Designing a minibinder against a HicB-like antitoxin protein

The target is a HicB-like antitoxin domain-containing protein from the bacterial candidate phyla, and the sequence used here may be a single domain of it.

Target sequence: METVEKKLHSFTAVFEPAKEGGYVVYVPALPGCATQGNTFEEAQANAKDAIEGYLQTMKDLNEEIAFESEATIISRIPAGV

The binder is a helical minibinder of 77 residues.

Starting sequence: PLSRETRIALKLVENAVNKVINEGEGQAASVPLRLQHLAELLGVKLPPMKLDANDPEDVKRAVDALERLRAAAKAQQ

Here is the predicted structure of the unmutated complex.
């Protein structure tokens, strides 16, 4: 088991199917960290790049990163209209 | 002064557009979404757009939208 030099953090990403195909991705802990891809795999790769770029931007602006809570729960809630 | 979220959103879209201009395809997929997010934070109505990094008209529209939003952000400082 080789050690990793960087500390990795996980963020929840939500994939919404796009009408034209593929997925739009947003990251609840990082407002404005949206991206998309033509396949799920492409959207995943683009999301990783977007998250890393977001974190780098926060560092460049000397902003404190609001990491996602390890206790985050995602749930689907039925509602009537 | 601009909110923290707005400052971050502005820098994110600036970086994405600059990468499209300088590197071609880079973060083109993110640009329309990031422009809309920034527009919402600034209270500016922005028509939806698509961006094909290889289409100069799409790139021009993205640059024009960014400059409009930068002007709006400056007006709110």
């Amino acid at each position: 088991m080789e050690t990793v030099e960087k500390k990795l953090h996980s963020f929840t990403a939500v994939f919404e199917p796009a009408k034209e195909g593929g997925y739009v991705v947003y990251v609840p802990a990082l407002p404005g960290c949206a991206t998309q891809g033509n396949t799920f795999e492409e959207a995943q790769a683009n999301a990783k790049d977007a998250i890393e770029g977001y974190l780098q931007t926060m560092k460049d602006l000397n902003e404190e990163i609001a990491f996602e809570s390890e206790a985050t729960i995602i749930s689907r809630i039925p509602a009537g209209v | 002064p601009l909110s923290r979220e707005t400052r971050i959103a502005l820098k994110l879209v600036e970086n994405a557009v600059n990468k499209v201009i300088n590197e071609g395809e880079g973060q083109a997929a993110s640009v329309p979404l990031r422009l809309q997010h920034l527009a919402e934070l600034l209270g500016v109505k922005l028509p939806p757009m698509k961006l094909d990094a290889n289409d100069p008209e799409d790139v021009k529209r993205a640059v024009d939208a960014l400059e409009r939003l930068r002007a709006a952000a400056k007006a709110q400082q």

One side of the target site is built from strand residues V24, A34, T35 and Q36, together with the loop P31, G32 and C33. The other side is helical, running from N46, D49 and A50 through Y54, T57, M58 and L61 into a loop that carries the acidic E63 and E64.

In the starting design, binder helix 1 lays I8 against target Y54 and M58, L12 against Y54 and T57, and K11 against T57. Its R4 and R7 form salt bridges with target E63, and its E5 touches target P31. From binder helix 2, L33 covers the target's strand residues, A29 meets target Q36, S30 hydrogen-bonds to target T35, and H37 rests on target G32.

Every structure and binding outcome described here comes from computation, not from experiment. Each variant is compared with its parent, the best design so far, and mutations always refer to the binder.

1. R4->H + L33->Y leaves predicted affinity about the same. H4 still hydrogen-bonds to target E63, but gives up the arginine's salt bridge and its bond to the backbone of target E64. Y33 covers the same strand residues as the leucine. Elsewhere, binder R34 gains a hydrogen bond to the backbone of target A50, while binder I8 loses target Y54. These changes may offset one another, and the starting design remains the parent.

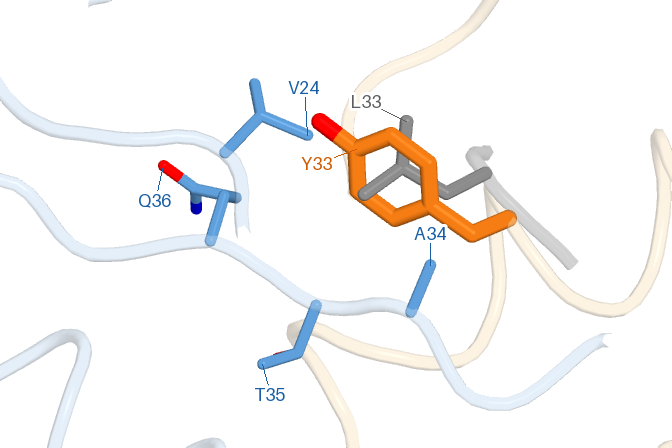
L33->Y beside target V24, A34, T35 and Q36, with the old side chain in gray, the new one in orange and target residues in blue. In every panel, a dashed line is a polar contact in that particular model; the text goes by what most predictions agree on, which may be fewer bonds.

2. R4->Y + E5->M is expected to reduce affinity. The variant has no reliable placement on the target, so its new contacts cannot be read. Tyrosine cannot reproduce the charge pairing of R4 with target E63, which is a plausible cost, although the change next to target P31 may also contribute.

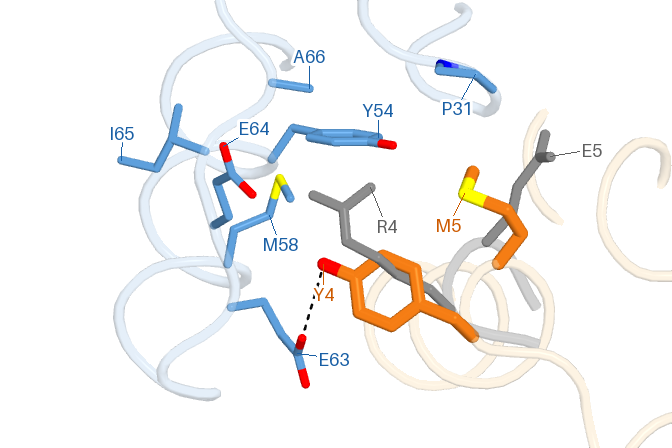
R4->Y + E5->M with target P31, Y54, M58, E63 and E64 among the residues shown.

3. With H37->T alone, predicted affinity decreases. The histidine lies against target G32, where the absence of a side chain leaves backbone open to a flat ring. A short, branched threonine probably cannot cover that surface, though the modelled complex is too uncertain to show this directly.

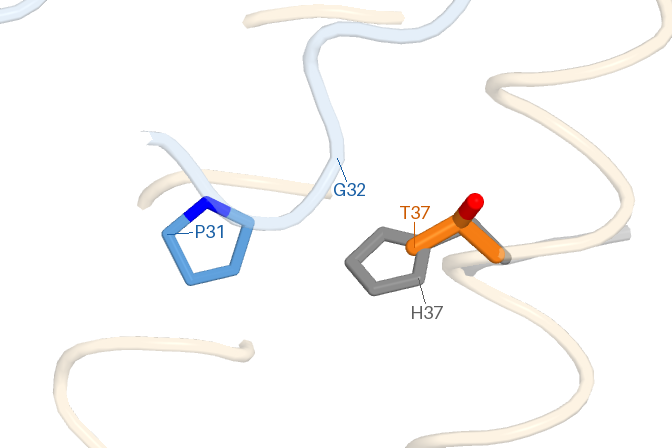
H37->T next to target P31 and G32.

4. E5->K + K11->L gives a predicted loss. In the parent these positions touch target P31 and T57, respectively, but the variant settles into no dependable arrangement. One mutation reverses a charge and the other replaces a long, flexible, charged side chain with a branched hydrophobic one. Their effects cannot be separated.

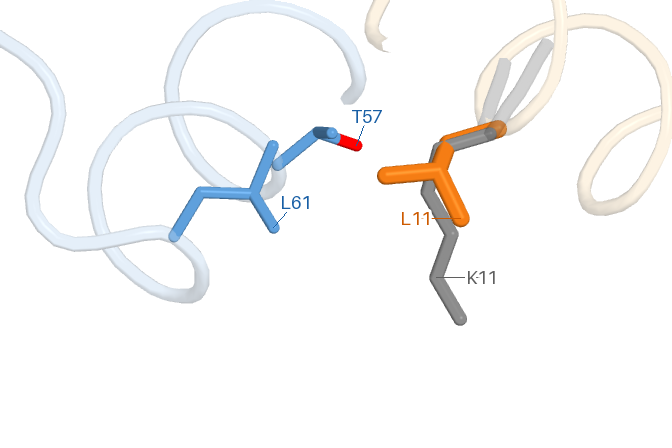
K11->L beside target T57 and L61.

5. R4->N + E5->F + A29->T is predicted to destabilize the complex. Asparagine lacks the reach and charge that R4 brings to target E63, while phenylalanine adds bulk near target P31 and threonine adds a branch near target Q36. Any of these could matter, and the binding geometry is too poorly defined to choose among them.

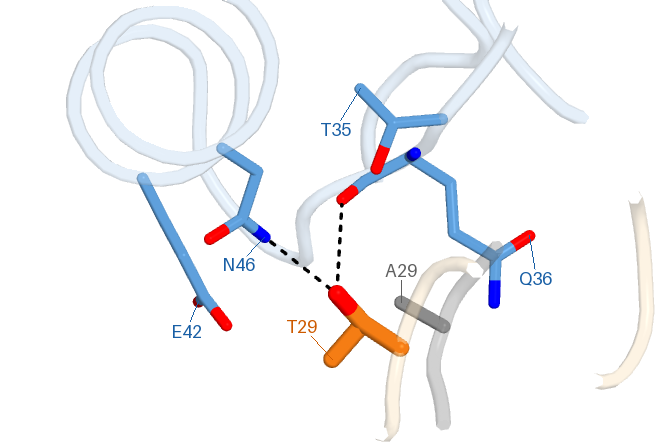
A29->T with target T35, Q36, E42 and N46.

6. Predicted affinity decreases with R4->P + L33->G. There is no trustworthy model of the new interface, but the old one suggests why. Glycine removes the side chain that covers target V24, A34, T35 and Q36, and proline removes a charge partner for target E63. Both residues can also weaken helices.

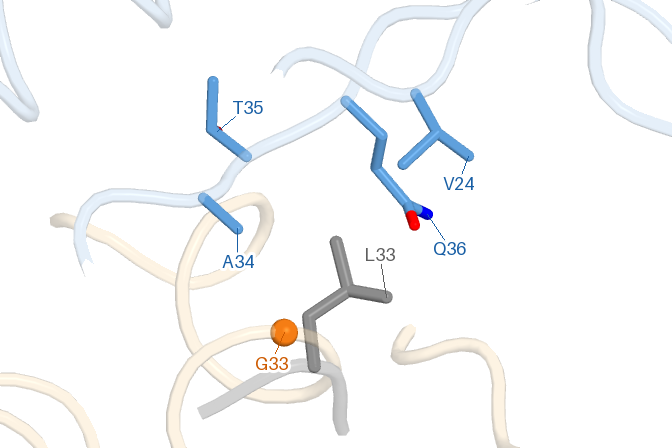
L33->G facing target V24, A34, T35 and Q36.

7. R7->M + I8->E + S30->V is expected to reduce affinity. Methionine cannot keep the salt bridge to target E63, and valine has no hydroxyl to offer target T35. Glutamate puts a charge where isoleucine meets the largely nonpolar target Y54 and M58. Each is a reasonable suspect, but the variant cannot be positioned with confidence.

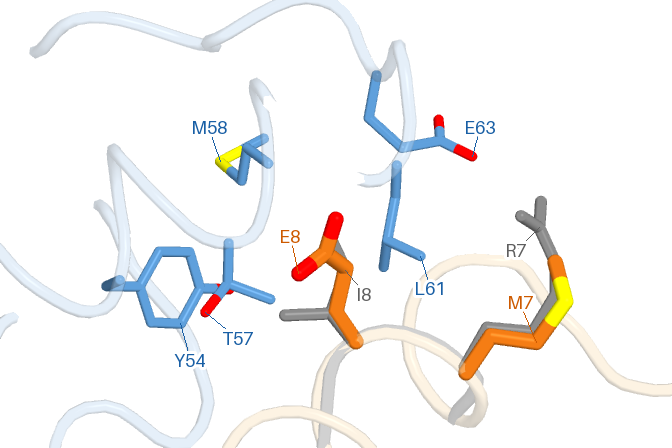
I8->E + R7->M, with the variant laid onto the parent's pose, near target Y54, T57, M58, L61 and E63.

8. For E5->Y + K11->S + H37->Y, the result is a predicted loss. The parent's side chains touch target P31, T57 and G32, respectively, and where their replacements sit is unresolved. Serine may be too short to reach T57, or tyrosine may fit poorly at position 5. No single mutation can be blamed from this combination.

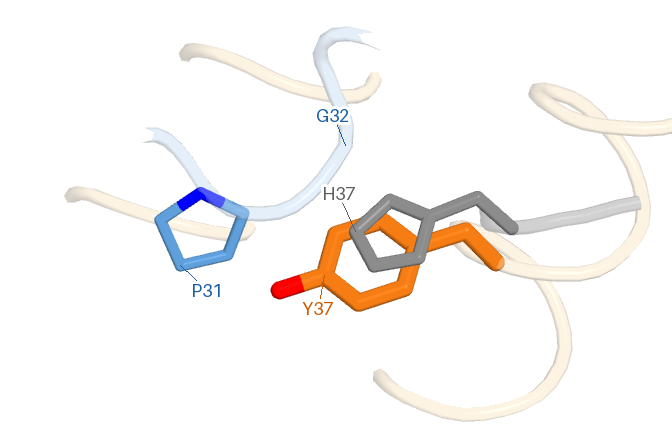
H37->Y alongside target P31 and G32.

9. I8->K + L33->D is predicted to destabilize the complex. Each binding helix trades a hydrophobic residue for a charged one, facing target Y54 and M58 in the first case and the target strands in the second. No convincing bound arrangement emerges. The likely reason is the cost of stripping water from charges to bury them against these surfaces.

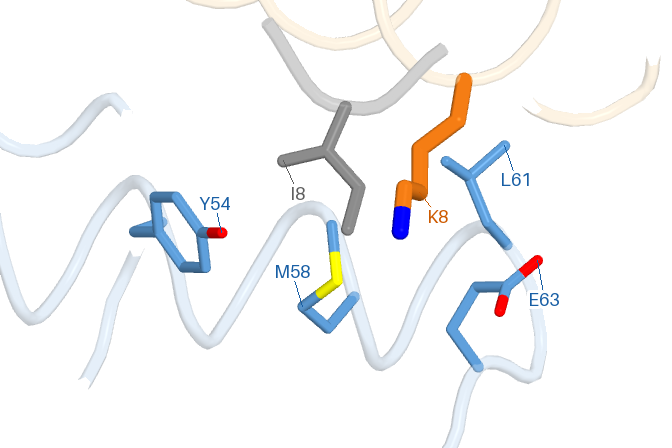
I8->K among target Y54, M58, L61 and E63.

10. Q27->M + L33->F + H37->Y gives a large predicted gain. Q27 has no persistent contact, whereas M27 lies against target D49 and A50. F33 keeps the leucine's strand contacts, and Y37 extends from target G32 onto P31. Binder R34 also gains a hydrogen bond to the backbone of target A50, and binder I8 exchanges target Y54 for E63. Broader packing along helix 2 probably explains the gain, though the credit belongs to the set. This variant becomes the parent.

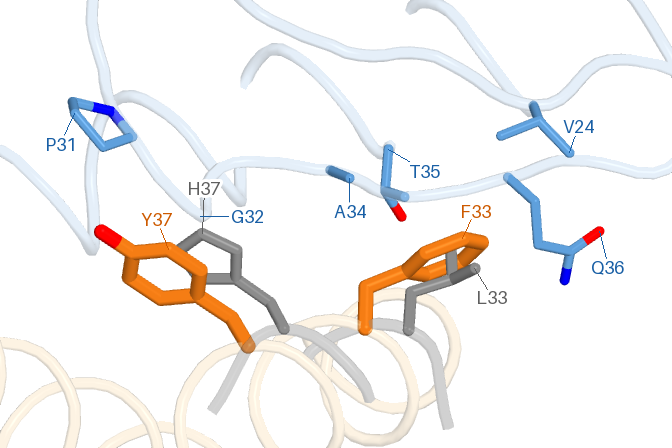
L33->F + H37->Y with target V24, P31, G32, A34, T35 and Q36.

11. With R4->Y + N15->Y + F33->S, predicted affinity decreases sharply. In the parent, R4 pairs with target E63, N15 hydrogen-bonds to target T57, and F33 covers the target strands. The variant has no well-defined binding mode. Shrinking F33 to a small polar residue while disturbing the polar contacts of helix 1 probably undermines both sides of the interface.

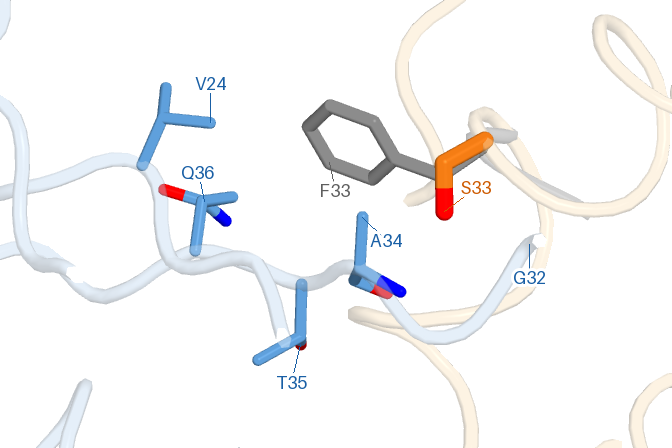
F33->S, with the variant superimposed on the parent's pose, beside target V24, G32, A34, T35 and Q36.

12. R68->A makes essentially no difference to predicted affinity. The position lies on binder helix 3, and neither arginine nor alanine makes a lasting contact with the target, which fits the neutral result. The mutation is not carried forward.

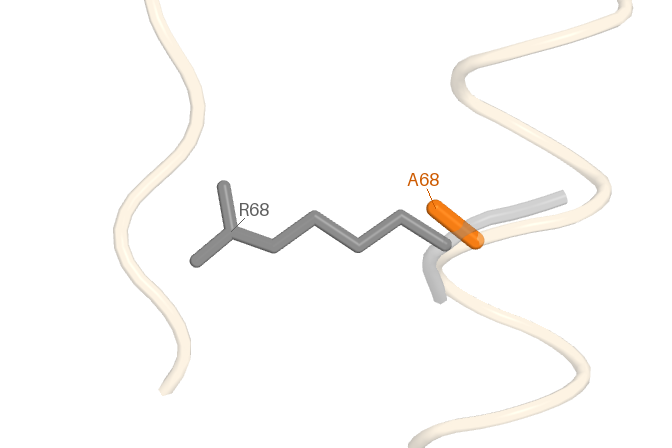
R68->A, with no target residue close enough to be drawn.

13. V17->I + Y37->W is expected to enhance affinity. W37 lies on target P31 and G32, just as the tyrosine does, and position 17 on helix 1 has no regular target contact before or after. The contacts alone therefore do not explain the gain. The larger indole may cover the loop better, or isoleucine may adjust packing within the binder. Both mutations pass into the new parent.

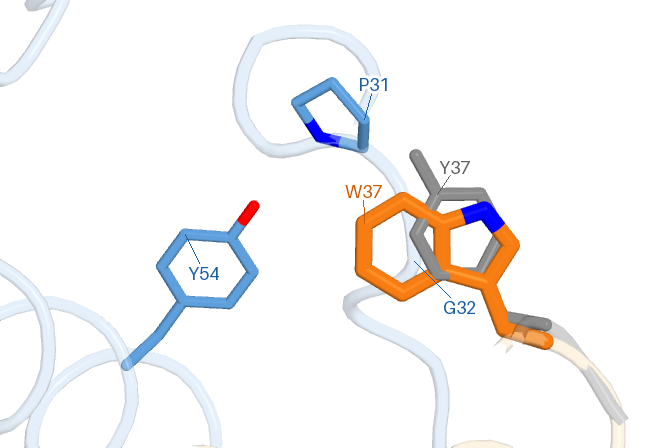
Y37->W near target P31, G32 and Y54.

14. Predicted affinity increases markedly with R34->F. The arginine hydrogen-bonds to the backbone of target A50, and the phenylalanine instead packs against that residue. Binder I8 and W37 also both gain contact with target Y54. As the only mutation, R34->F can take the credit. A nonpolar ring probably suits the surface around this small alanine better than a flexible, charged side chain, and may help the neighbouring residues settle. This variant is now the parent.

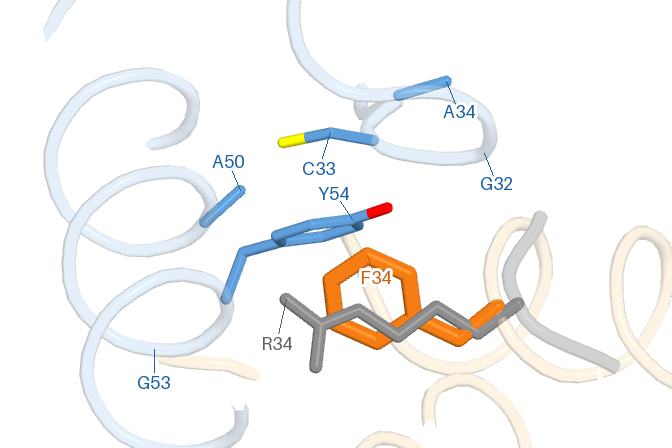
R34->F among target G32, C33, A34, A50, G53 and Y54.

15. W37->H + L66->F + R70->K has little effect on the predicted stability of the complex. H37 retains target P31 and G32 but loses Y54, and the helix 3 positions have no consistent target contact in either design. This suggests that a smaller ring can serve at position 37 in this background, unless the other mutations compensate. The parent is retained.

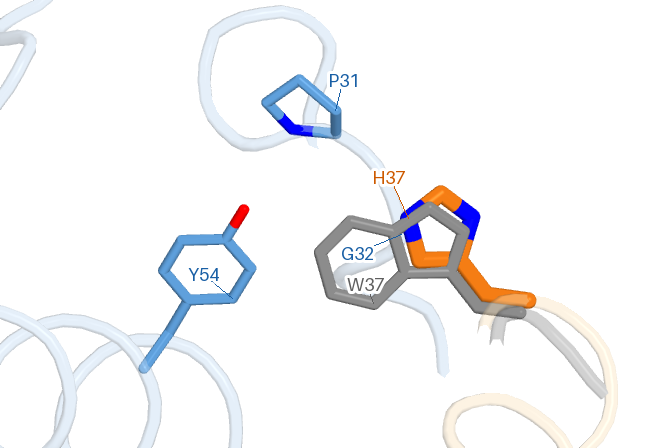
W37->H beside target P31, G32 and Y54.

16. S30->K brings a large predicted loss. The serine's hydrogen bond to target T35 disappears, and the lysine reaches the target helix, touching N46 and A50, hydrogen-bonding to N46 and forming a salt bridge with D49. The backbone of binder A29 gains a hydrogen bond to target T35, while binder M27 loses target A50. The new contacts look attractive and do not readily explain the result. Perhaps a small hydroxyl fits this spot, whereas lysine crowds M27 and is costly to bury.

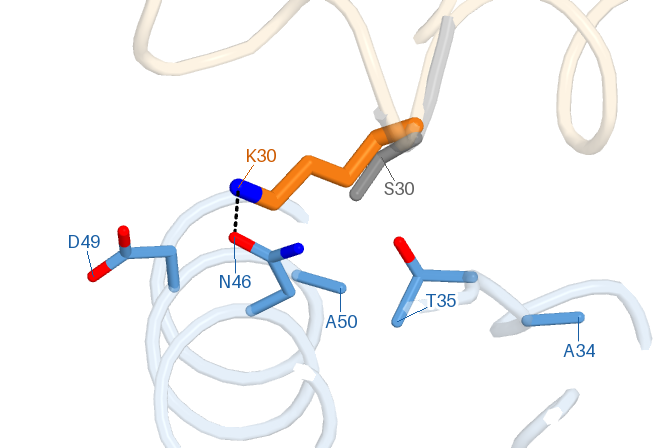
S30->K with target A34, T35, N46, D49 and A50.

17. Predicted affinity holds roughly steady with F33->L + W37->H + R70->Q. L33 keeps target A34, T35 and Q36 but loses V24, H37 keeps only target G32, and position 70 still has no sustained contact. Binder F34 shifts from target A50 to C33, and the backbone of binder A29 gains a hydrogen bond to target Q36. Helix 2 seems able to accommodate the smaller side chains, and the parent stays as it is.

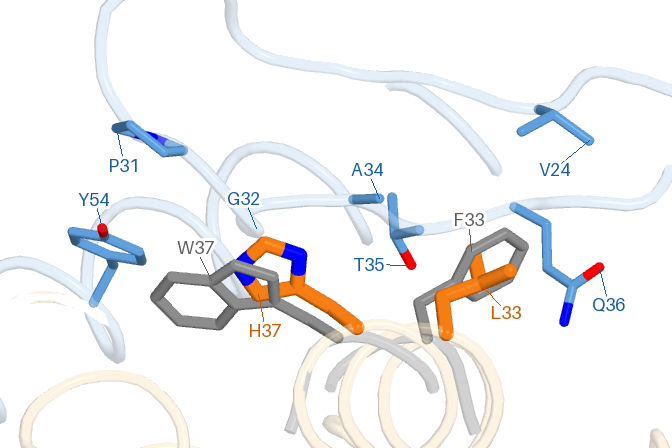
F33->L + W37->H with target V24, P31, G32, A34, T35, Q36 and Y54.

18. I8->V + F33->L gives no clear predicted gain or loss. V8 holds target M58 and L61 but gives up Y54 and E63, and L33 again falls short of target V24. Binder F34 adds target C33, and the hydrogen bond from the binder's A29 backbone to target Q36 appears again. Both positions apparently tolerate modest trimming when they stay hydrophobic. Neither mutation is kept.

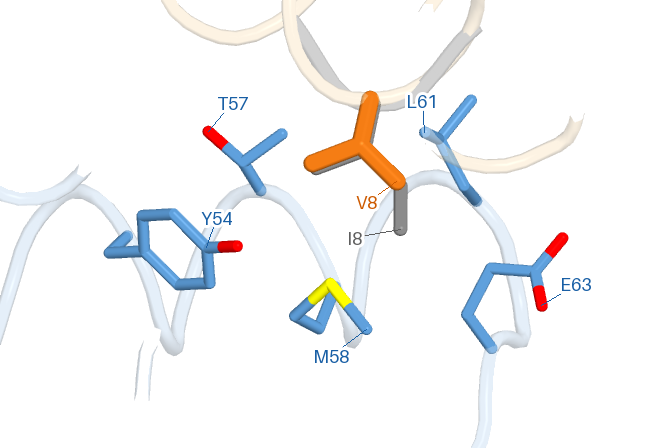
I8->V near target Y54, T57, M58, L61 and E63.

19. L12->S + F33->Y + W37->V is expected to reduce affinity. S12 only grazes target Y54 and T57, against which the leucine packs, and V37 keeps target G32 while losing P31 and Y54. Binder I8 loses target L61, although binder F34 gains target C33. Y33 preserves the strand contacts, so thinner packing at positions 12 and 37 is the more likely cause. The parent is unchanged.

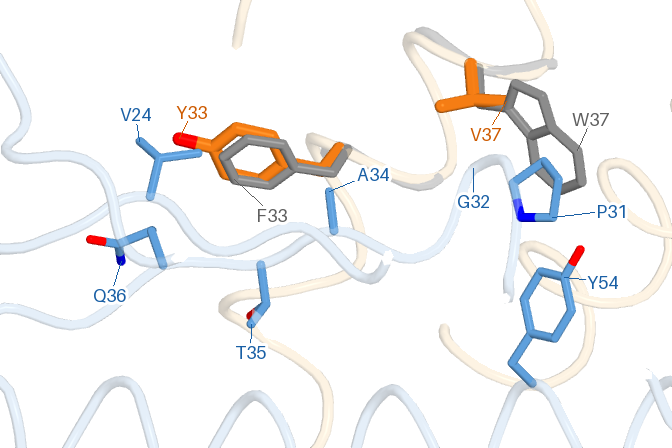
F33->Y + W37->V facing target V24, P31, G32, A34, T35, Q36 and Y54.

The best design overall is variant 14, which carries V17->I + Q27->M + L33->F + R34->F + H37->W relative to the start. Its predicted affinity is far higher than that of the starting design, and its interface is modelled with confidence.

Final sequence: PLSRETRIALKLVENAINKVINEGEGMAASVPFFLQWLAELLGVKLPPMKLDANDPEDVKRAVDALERLRAAAKAQQ

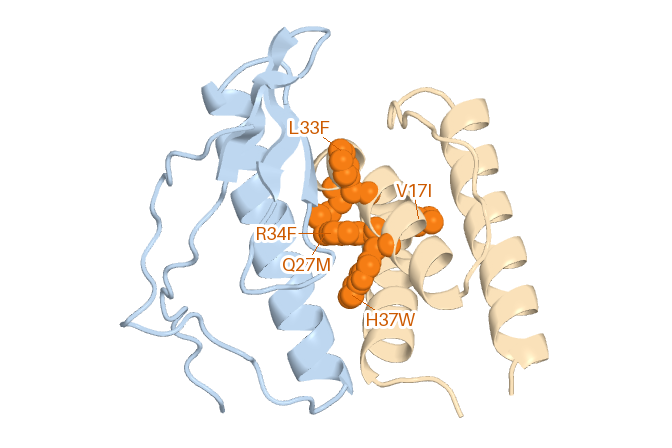
The whole final complex, with the target in pale blue, the binder in pale orange and the side chains that differ from the start as orange spheres.

Against this target, the predictions favor a binder whose helix 2 presents a broad hydrophobic and aromatic face. The clearest single case is phenylalanine at position 34, against target A50. Methionine at 27 reaches target D49 and A50, although its benefit is seen only in combination. Position 33 calls for a substantial hydrophobic or aromatic side chain over the target strands, with leucine serving about as well as phenylalanine in the combinations tried. Position 37 favors a ring over target P31 and G32, with tryptophan in the best design and histidine also tolerated. Amid these larger residues, position 30 is best left as a small serine bonded to target T35.

On helix 1, the predictions favor hydrophobic residues at 8 and 12 against target Y54, T57, M58 and L61. Arginines at 4 and 7 pair with target E63, and binder K11 and N15 meet target T57, though none of these positions is tested alone. The helix 3 positions tried show no evident effect. The changes to avoid are lysine at 30 and threonine at 37, each a predicted loss by itself. On the weaker evidence of combined mutations, the predictions also disfavor charges at 8 or 33 and very small side chains at 12 or 33.